Biochemist: What are we starting from, and how does it sit on the target?

The target is a UspA domain-containing protein: MPGSPRDLDAILAPIDGSDCSFRALEFATGMAAQYDATLDVVHVTDEESAATDDLRTRARTLLDAAAIPTDLEVVEELDLEFRPAEQVGKTVLHLVTDRGYDHVVMGHHGSGTFERALIGSAAETVVEADRVPVTIVP

The starting binder is a nanobody (VHH): EVKLVESGGGLVQPGGSLRLSCAASGSDSSLKSMGWYRQTPGKQRDLVADILGDDLTFYGDSVKGRFTISRDNTKNTVYLQMNSLKPEDTAVYYCYGKKNLYDKYWGQGTQVTVSS

The predicted pose of the binder on its target:
Amino acid sequence: MPGSPRDLDAILAPIDGSDCSFRALEFATGMAAQYDATLDVVHVTDEESAATDDLRTRARTLLDAAAIPTDLEVVEELDLEFRPAEQVGKTVLHLVTDRGYDHVVMGHHGSGTFERALIGSAAETVVEADRVPVTIVP
Amino acid sequence: EVKLVESGGGLVQPGGSLRLSCAASGSDSSLKSMGWYRQTPGKQRDLVADILGDDLTFYGDSVKGRFTISRDNTKNTVYLQMNSLKPEDTAVYYCYGKKNLYDKYWGQGTQVTVSS
Repeated sequence: MPGSPRDLDAILAPIDGSDCSFRALEFATGMAAQYDATLDVVHVTDEESAATDDLRTRARTLLDAAAIPTDLEVVEELDLEFRPAEQVGKTVLHLVTDRGYDHVVMGHHGSGTFERALIGSAAETVVEADRVPVTIVP
Repeated sequence: EVKLVESGGGLVQPGGSLRLSCAASGSDSSLKSMGWYRQTPGKQRDLVADILGDDLTFYGDSVKGRFTISRDNTKNTVYLQMNSLKPEDTAVYYCYGKKNLYDKYWGQGTQVTVSS
């Protein structure tokens, strides 16, 4: 029965180029395969750059290896420089609300500093909103 | 296309209260989120408060517990109730809205001055 509360149908994996976020993406590909779920991958940035192209390439390599046909979606946020980690979390919640993801998989240390190393600030925002199940990958 | 108009700014004594409002108008002016940023001269805009949909709120650390954002379900209008105002709250307050991830709008700003 599609749409059961115990089903996992659609997974969102935000990434920011950190090794932790790519470990989280790799975990998400395994989860998607296990549950036969779709996987969408997003990167939130204030401005596309050469670093964004490197991130696309690395993500495509990982997704191709897992036979997932999705490309990285890059979302530009004008005000990221004001509050980058919080804005990333809010963008993730916006996507969950608009697109109906059942699960979010995030890295532990996104763009985090020492104090954010336990839960990245973006992941903390998503967890605290209590709108979607979240897997945090160290 | 979408126009945001702020009102309710002004001069107030420390410890006082103000209520800002922001109305969205124009064709297809239904916004997924609305909020408030503020800016003092020479500084970057700071988040004050944001509301996604009708009920998911976010606050800047310096205003938590003093300010309350709310949204009128029947109008494209967001409100900011500002209590226990301090001189540090003096700034231009900008309404901000997102129709979707890519369509973002800013108001012209309204001045709030907290001074004896």

Structural biologist: It has no reliable modelled position on the target. All structures and binding effects here are computed from modelled interfaces, not measured. Residues are numbered sequentially along each chain, without an antibody numbering scheme.

Biochemist: What does Tyr102→Glu do in the binder's CDR3?

Structural biologist: It is predicted to be deleterious. An aromatic ring gives way to a negative charge, but neither version settles on the target, so contacts cannot say why.

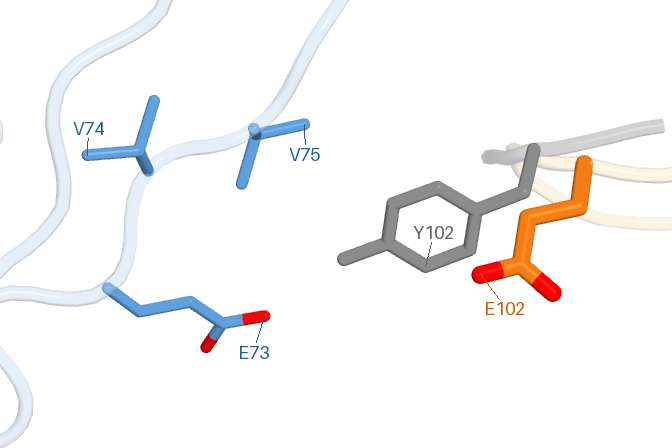
Tyr102→Glu near target Glu73, Val74 and Val75, with the old side chain gray, the new one orange and target residues blue. These views use one predicted model apiece and draw its polar contacts as dashes; the description keeps to bonds found in a majority of the models.

Biochemist: And Asp55→Pro, in CDR2?

Structural biologist: The predicted effect is negative. Proline removes a charge and restricts the backbone, though with the placement still uncertain, neither can be blamed.

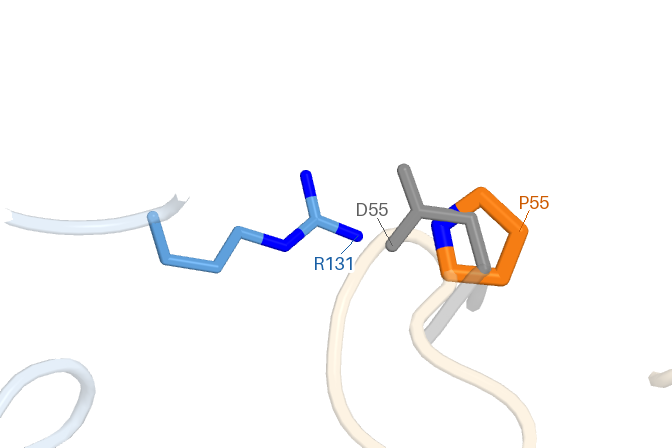
Asp55→Pro near target Arg131.

Biochemist: What about Lys104→Phe in CDR3?

Structural biologist: That is expected to be a weaker binder. Trading a flexible, charged side chain for a hydrophobic ring produces no dependable interface to interpret.

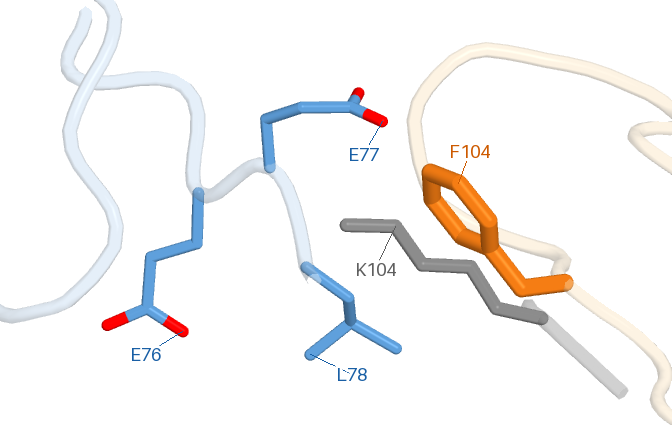
Lys104→Phe near target Glu76, Glu77 and Leu78.

Biochemist: How does Phe58→Ile in CDR2 fare?

Structural biologist: It is predicted to impair binding. The position stays hydrophobic but loses its flat ring, and the docking remains unresolved.

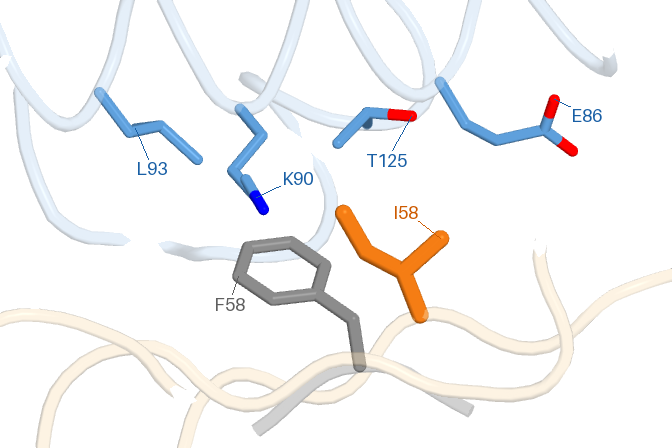
Phe58→Ile near target Glu86, Lys90, Leu93 and Thr125.

Biochemist: What happens with Asp55→Gln?

Structural biologist: This replacement is predicted to be deleterious too. Glutamine is longer and uncharged, but again there are no trustworthy contacts to compare.

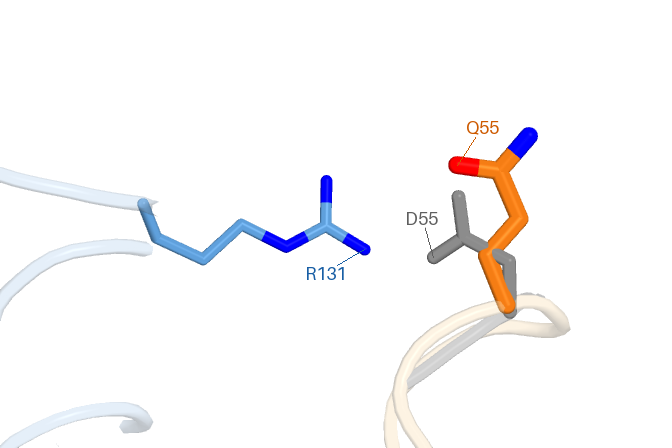
Asp55→Gln near target Arg131.

Biochemist: And its CDR2 neighbour, Leu56→Ser?

Structural biologist: The predicted effect is negative. Small, polar serine offers less surface to bury, although without a settled complex that explanation is a guess.

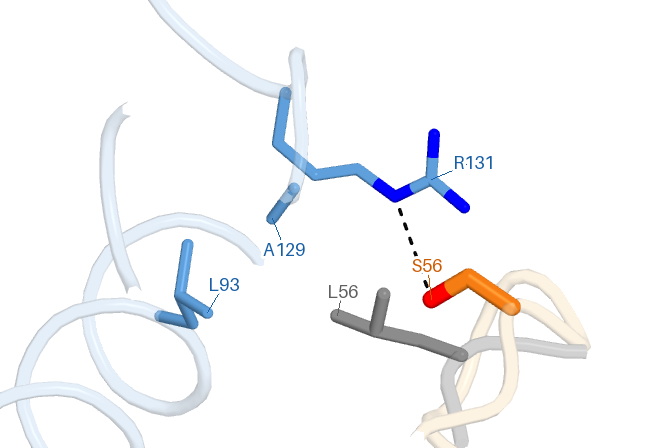
Leu56→Ser near target Leu93, Ala129 and Arg131.

Biochemist: What does Lys32→Leu do in CDR1?

Structural biologist: It is predicted to be strongly beneficial, and becomes the best design so far. The nanobody now takes a well-defined position, with Leu32 resting against His94, Thr97 and Asp98 on a target helix. Lysine might seem the natural partner for that aspartate, but the patch apparently prefers a compact nonpolar side chain, perhaps because partly burying a charge is costly.

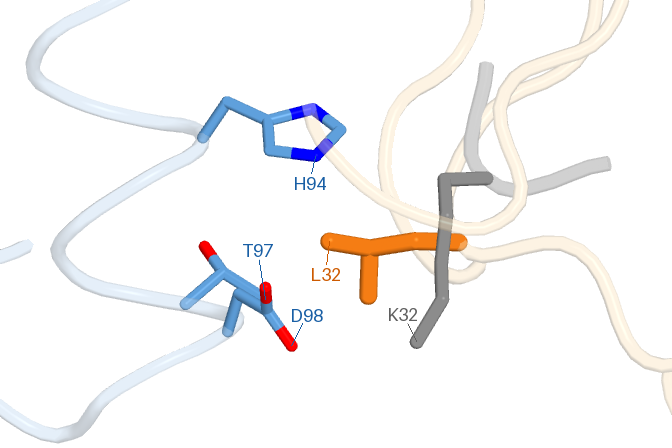
Lys32→Leu near target His94, Thr97 and Asp98.

Biochemist: With Leu32 carried forward, what about Tyr102→Arg?

Structural biologist: It is predicted to impair binding. Tyr102 hydrogen bonds to Glu73 on a target strand, whereas arginine finds no lasting partner. The binder's Phe58 also loses contact with target Glu86. Opposite charge alone seems insufficient; the rigid tyrosine may simply place its donor better.

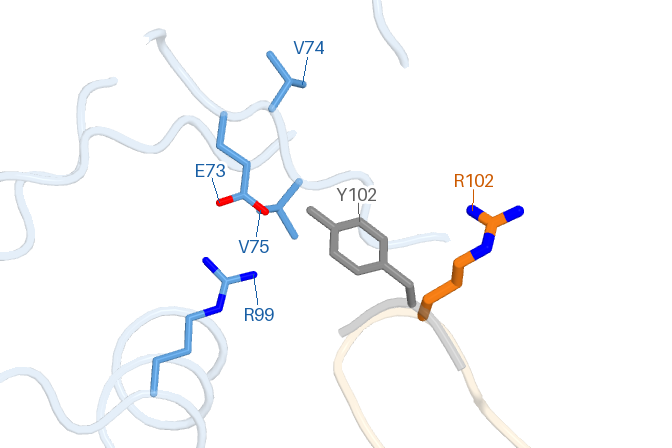
Tyr102→Arg near target Glu73, Val74, Val75 and Arg99.

Biochemist: How does Asp55→Asn compare?

Structural biologist: It is predicted to be neutral, so Asp55 stays. Its salt bridge to Arg131, in a target loop, becomes a hydrogen bond, and the binder's Phe58 again leaves target Glu86. Since proline and glutamine were unfavorable in the starting design, a short polar side chain may matter more here than charge.

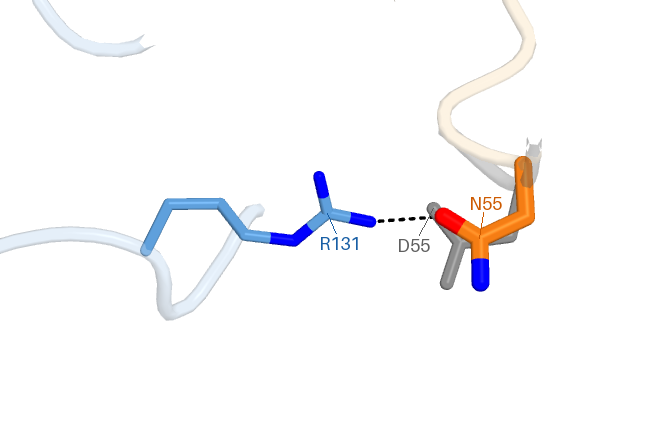
Asp55→Asn near target Arg131.

Biochemist: What about Phe58→His/Tyr59→Trp/Lys104→Arg, across CDR2 and CDR3?

Structural biologist: That is expected to be a much weaker binder, and its placement becomes unreliable. In the best design so far, Phe58 lies against target Glu86 and Lys90, Tyr59 only grazes Glu86, and Lys104 hydrogen bonds to the backbone of target Glu76. This round cannot separate the three replacements.

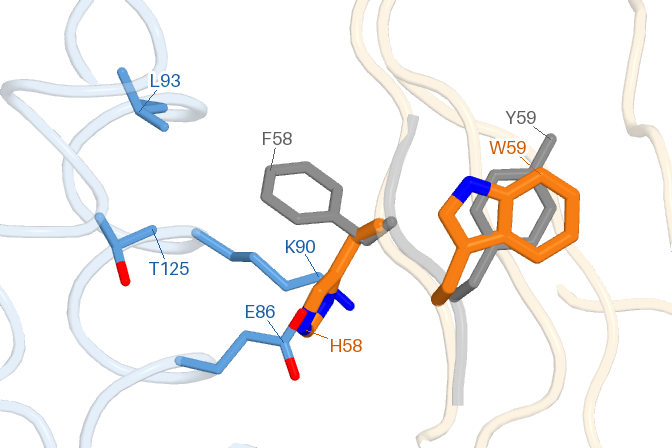
Phe58→His and Tyr59→Trp, laid onto the earlier design's pose, near target Glu86, Lys90, Leu93 and Thr125.

Biochemist: And Leu101→Ile, in CDR3?

Structural biologist: It is predicted to improve binding, giving a new best design so far. Leucine sits between the target's strand residue Val75 and helix residues Thr91, His94 and Leu95. Isoleucine keeps all but Thr91, while the binder's Phe58 loses target Glu86. Those contacts don't explain the gain, though branching nearer the backbone may suit this largely hydrophobic site or steady the loop.

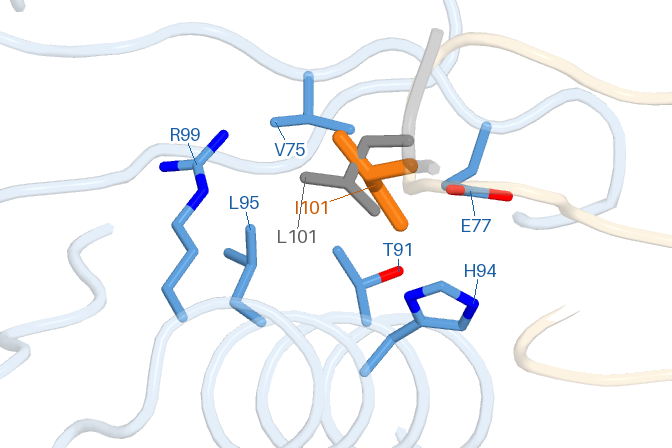
Leu101→Ile near target Val75, Glu77, Thr91, His94, Leu95 and Arg99.

Biochemist: Building on Leu32 and Ile101, what does Ser33→Gln/Tyr96→Arg/Lys98→Leu do?

Structural biologist: The predicted effect is positive, and all three join the best design so far. In CDR1, Gln33 preserves serine's hydrogen bond to target His94. In CDR3, Arg96 forms a salt bridge with target Glu77, where tyrosine had no consistent contact. Leu98 gives up lysine's bridge to that same glutamate but still leans on His94. The backbone of the binder's Ile101 also gains a hydrogen bond to His94.

Moving the charge to position 96 may satisfy Glu77 while allowing nonpolar packing at 98, but no single replacement can take the credit.

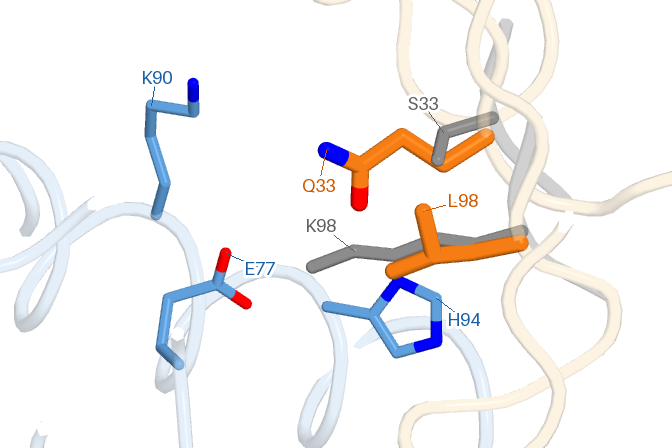
Lys98→Leu and Ser33→Gln near target Glu77, Lys90 and His94.

Biochemist: What comes of Leu32→Phe/Ile101→Leu/Tyr102→Arg?

Structural biologist: The combination is predicted to be strongly deleterious, leaving no dependable docking. It alters Leu32's packing on the target helix, Ile101's fit between helix and strand, and Tyr102's packing and hydrogen bond with target Glu73. Leu101 and Arg102 were each less favorable earlier, and Phe32 may be too bulky, but their shares are unknown.

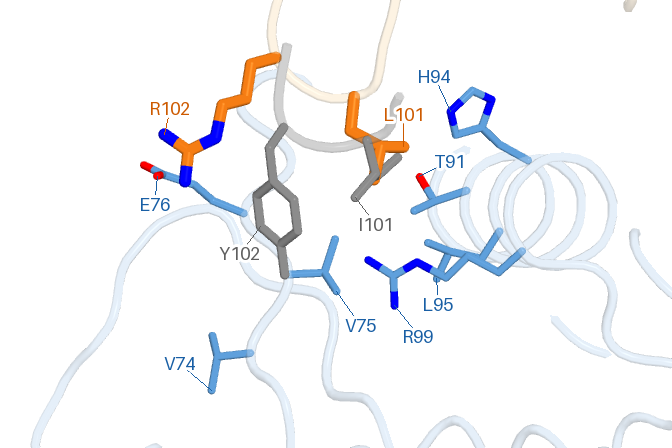
Ile101→Leu and Tyr102→Arg near target Val74, Val75, Glu76, Thr91, His94, Leu95 and Arg99.

Biochemist: And Phe58→His by itself?

Structural biologist: It is predicted to impair binding sharply. Phe58 now packs against target Lys90 and Leu93, and with histidine the complex loses its defined arrangement. Histidine is smaller and more polar, and isoleucine was also unfavorable, so the site probably wants a broad nonpolar ring. This replacement could account for the earlier result with Trp59 and Arg104, whose own effects remain unknown.

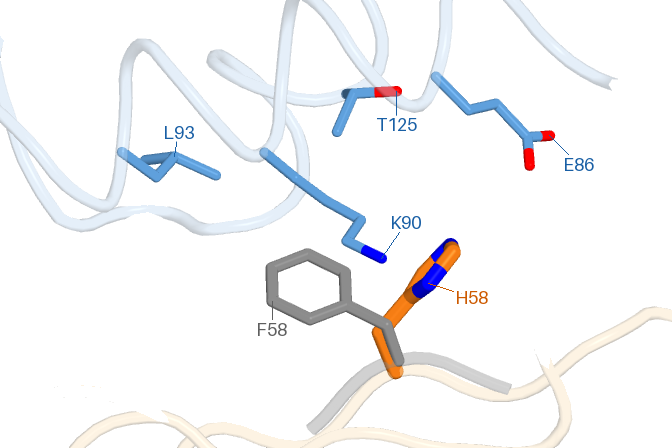
Phe58→His, laid onto the earlier design's pose, near target Glu86, Lys90, Leu93 and Thr125.

Biochemist: What does Leu52→Pro do in CDR2?

Structural biologist: The predicted effect is strongly negative. Leu52 covers Leu93, His94 and Thr97 on the target helix, while the proline variant has no convincing placement. Proline probably cannot reach across that surface, and may also distort the loop.

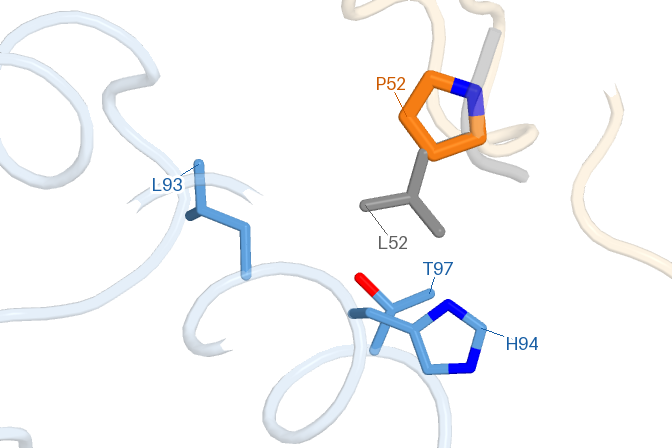
Leu52→Pro, laid onto the earlier design's pose, near target Leu93, His94 and Thr97.

Biochemist: And Leu56→Met?

Structural biologist: That is expected to be a far weaker binder. Leu56 nestles against target Leu93, Ala129 and Arg131; with methionine, the nanobody no longer docks reliably. Serine was unfavorable too, which suggests that leucine's size and branched shape matter, beyond hydrophobicity alone.

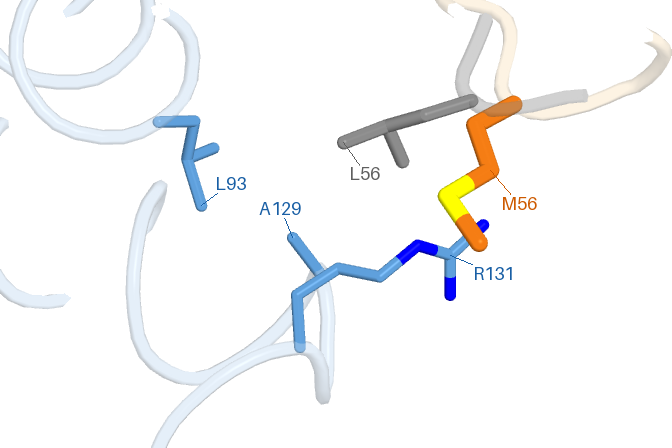
Leu56→Met, laid onto the earlier design's pose, near target Leu93, Ala129 and Arg131.

Biochemist: Which design comes out best overall?

Structural biologist: The one carrying Lys32→Leu/Ser33→Gln/Tyr96→Arg/Lys98→Leu/Leu101→Ile. It is expected to be a much stronger binder than the start, with a confidently modelled interface.

Its sequence is: EVKLVESGGGLVQPGGSLRLSCAASGSDSSLLQMGWYRQTPGKQRDLVADILGDDLTFYGDSVKGRFTISRDNTKNTVYLQMNSLKPEDTAVYYCRGLKNIYDKYWGQGTQVTVSS

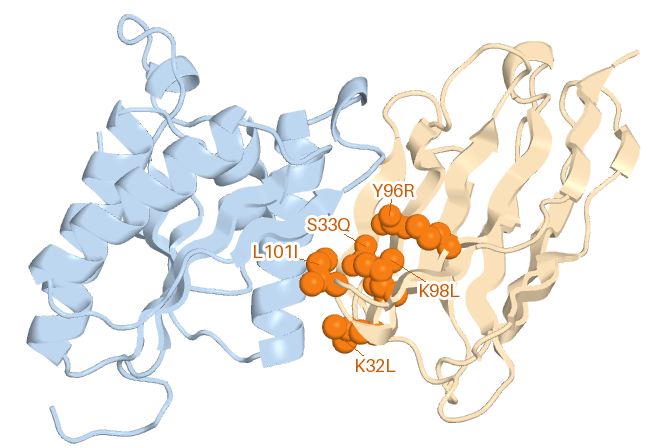
The whole final complex, with the target pale blue, the binder pale orange and side chains that differ from the start as orange spheres.

Biochemist: So what does this target want from a binder?

Structural biologist: The predictions favor nonpolar coverage of the target helix around Leu93, His94 and Thr97. On the binder, that means leucines at 32, 52 and 56, phenylalanine at 58, and isoleucine at 101 reaching toward the neighbouring strand. Leu98 and the hydrogen-bonding Gln33 also meet target His94, though they were favored only together with Arg96.

Polar partners surround that core. The binder's Tyr102 engages target Glu73, its Arg96 and Lys104 pair with Glu77, and a short aspartate or asparagine at 55 meets Arg131. Binder Asp50 and Asp61 form salt bridges with target Lys90 and Arg83, and binder Asp46 touches target Phe82, but those three positions were never varied.

In the binder, the predictions argue against lysine at 32, proline at 52, serine or methionine at 56, histidine or isoleucine at 58, and either glutamate or arginine at 102. With less structural support, they also disfavor proline or glutamine at 55 and phenylalanine at 104. Shape appears to matter throughout the core, where even one hydrophobic side chain is not freely exchangeable for another.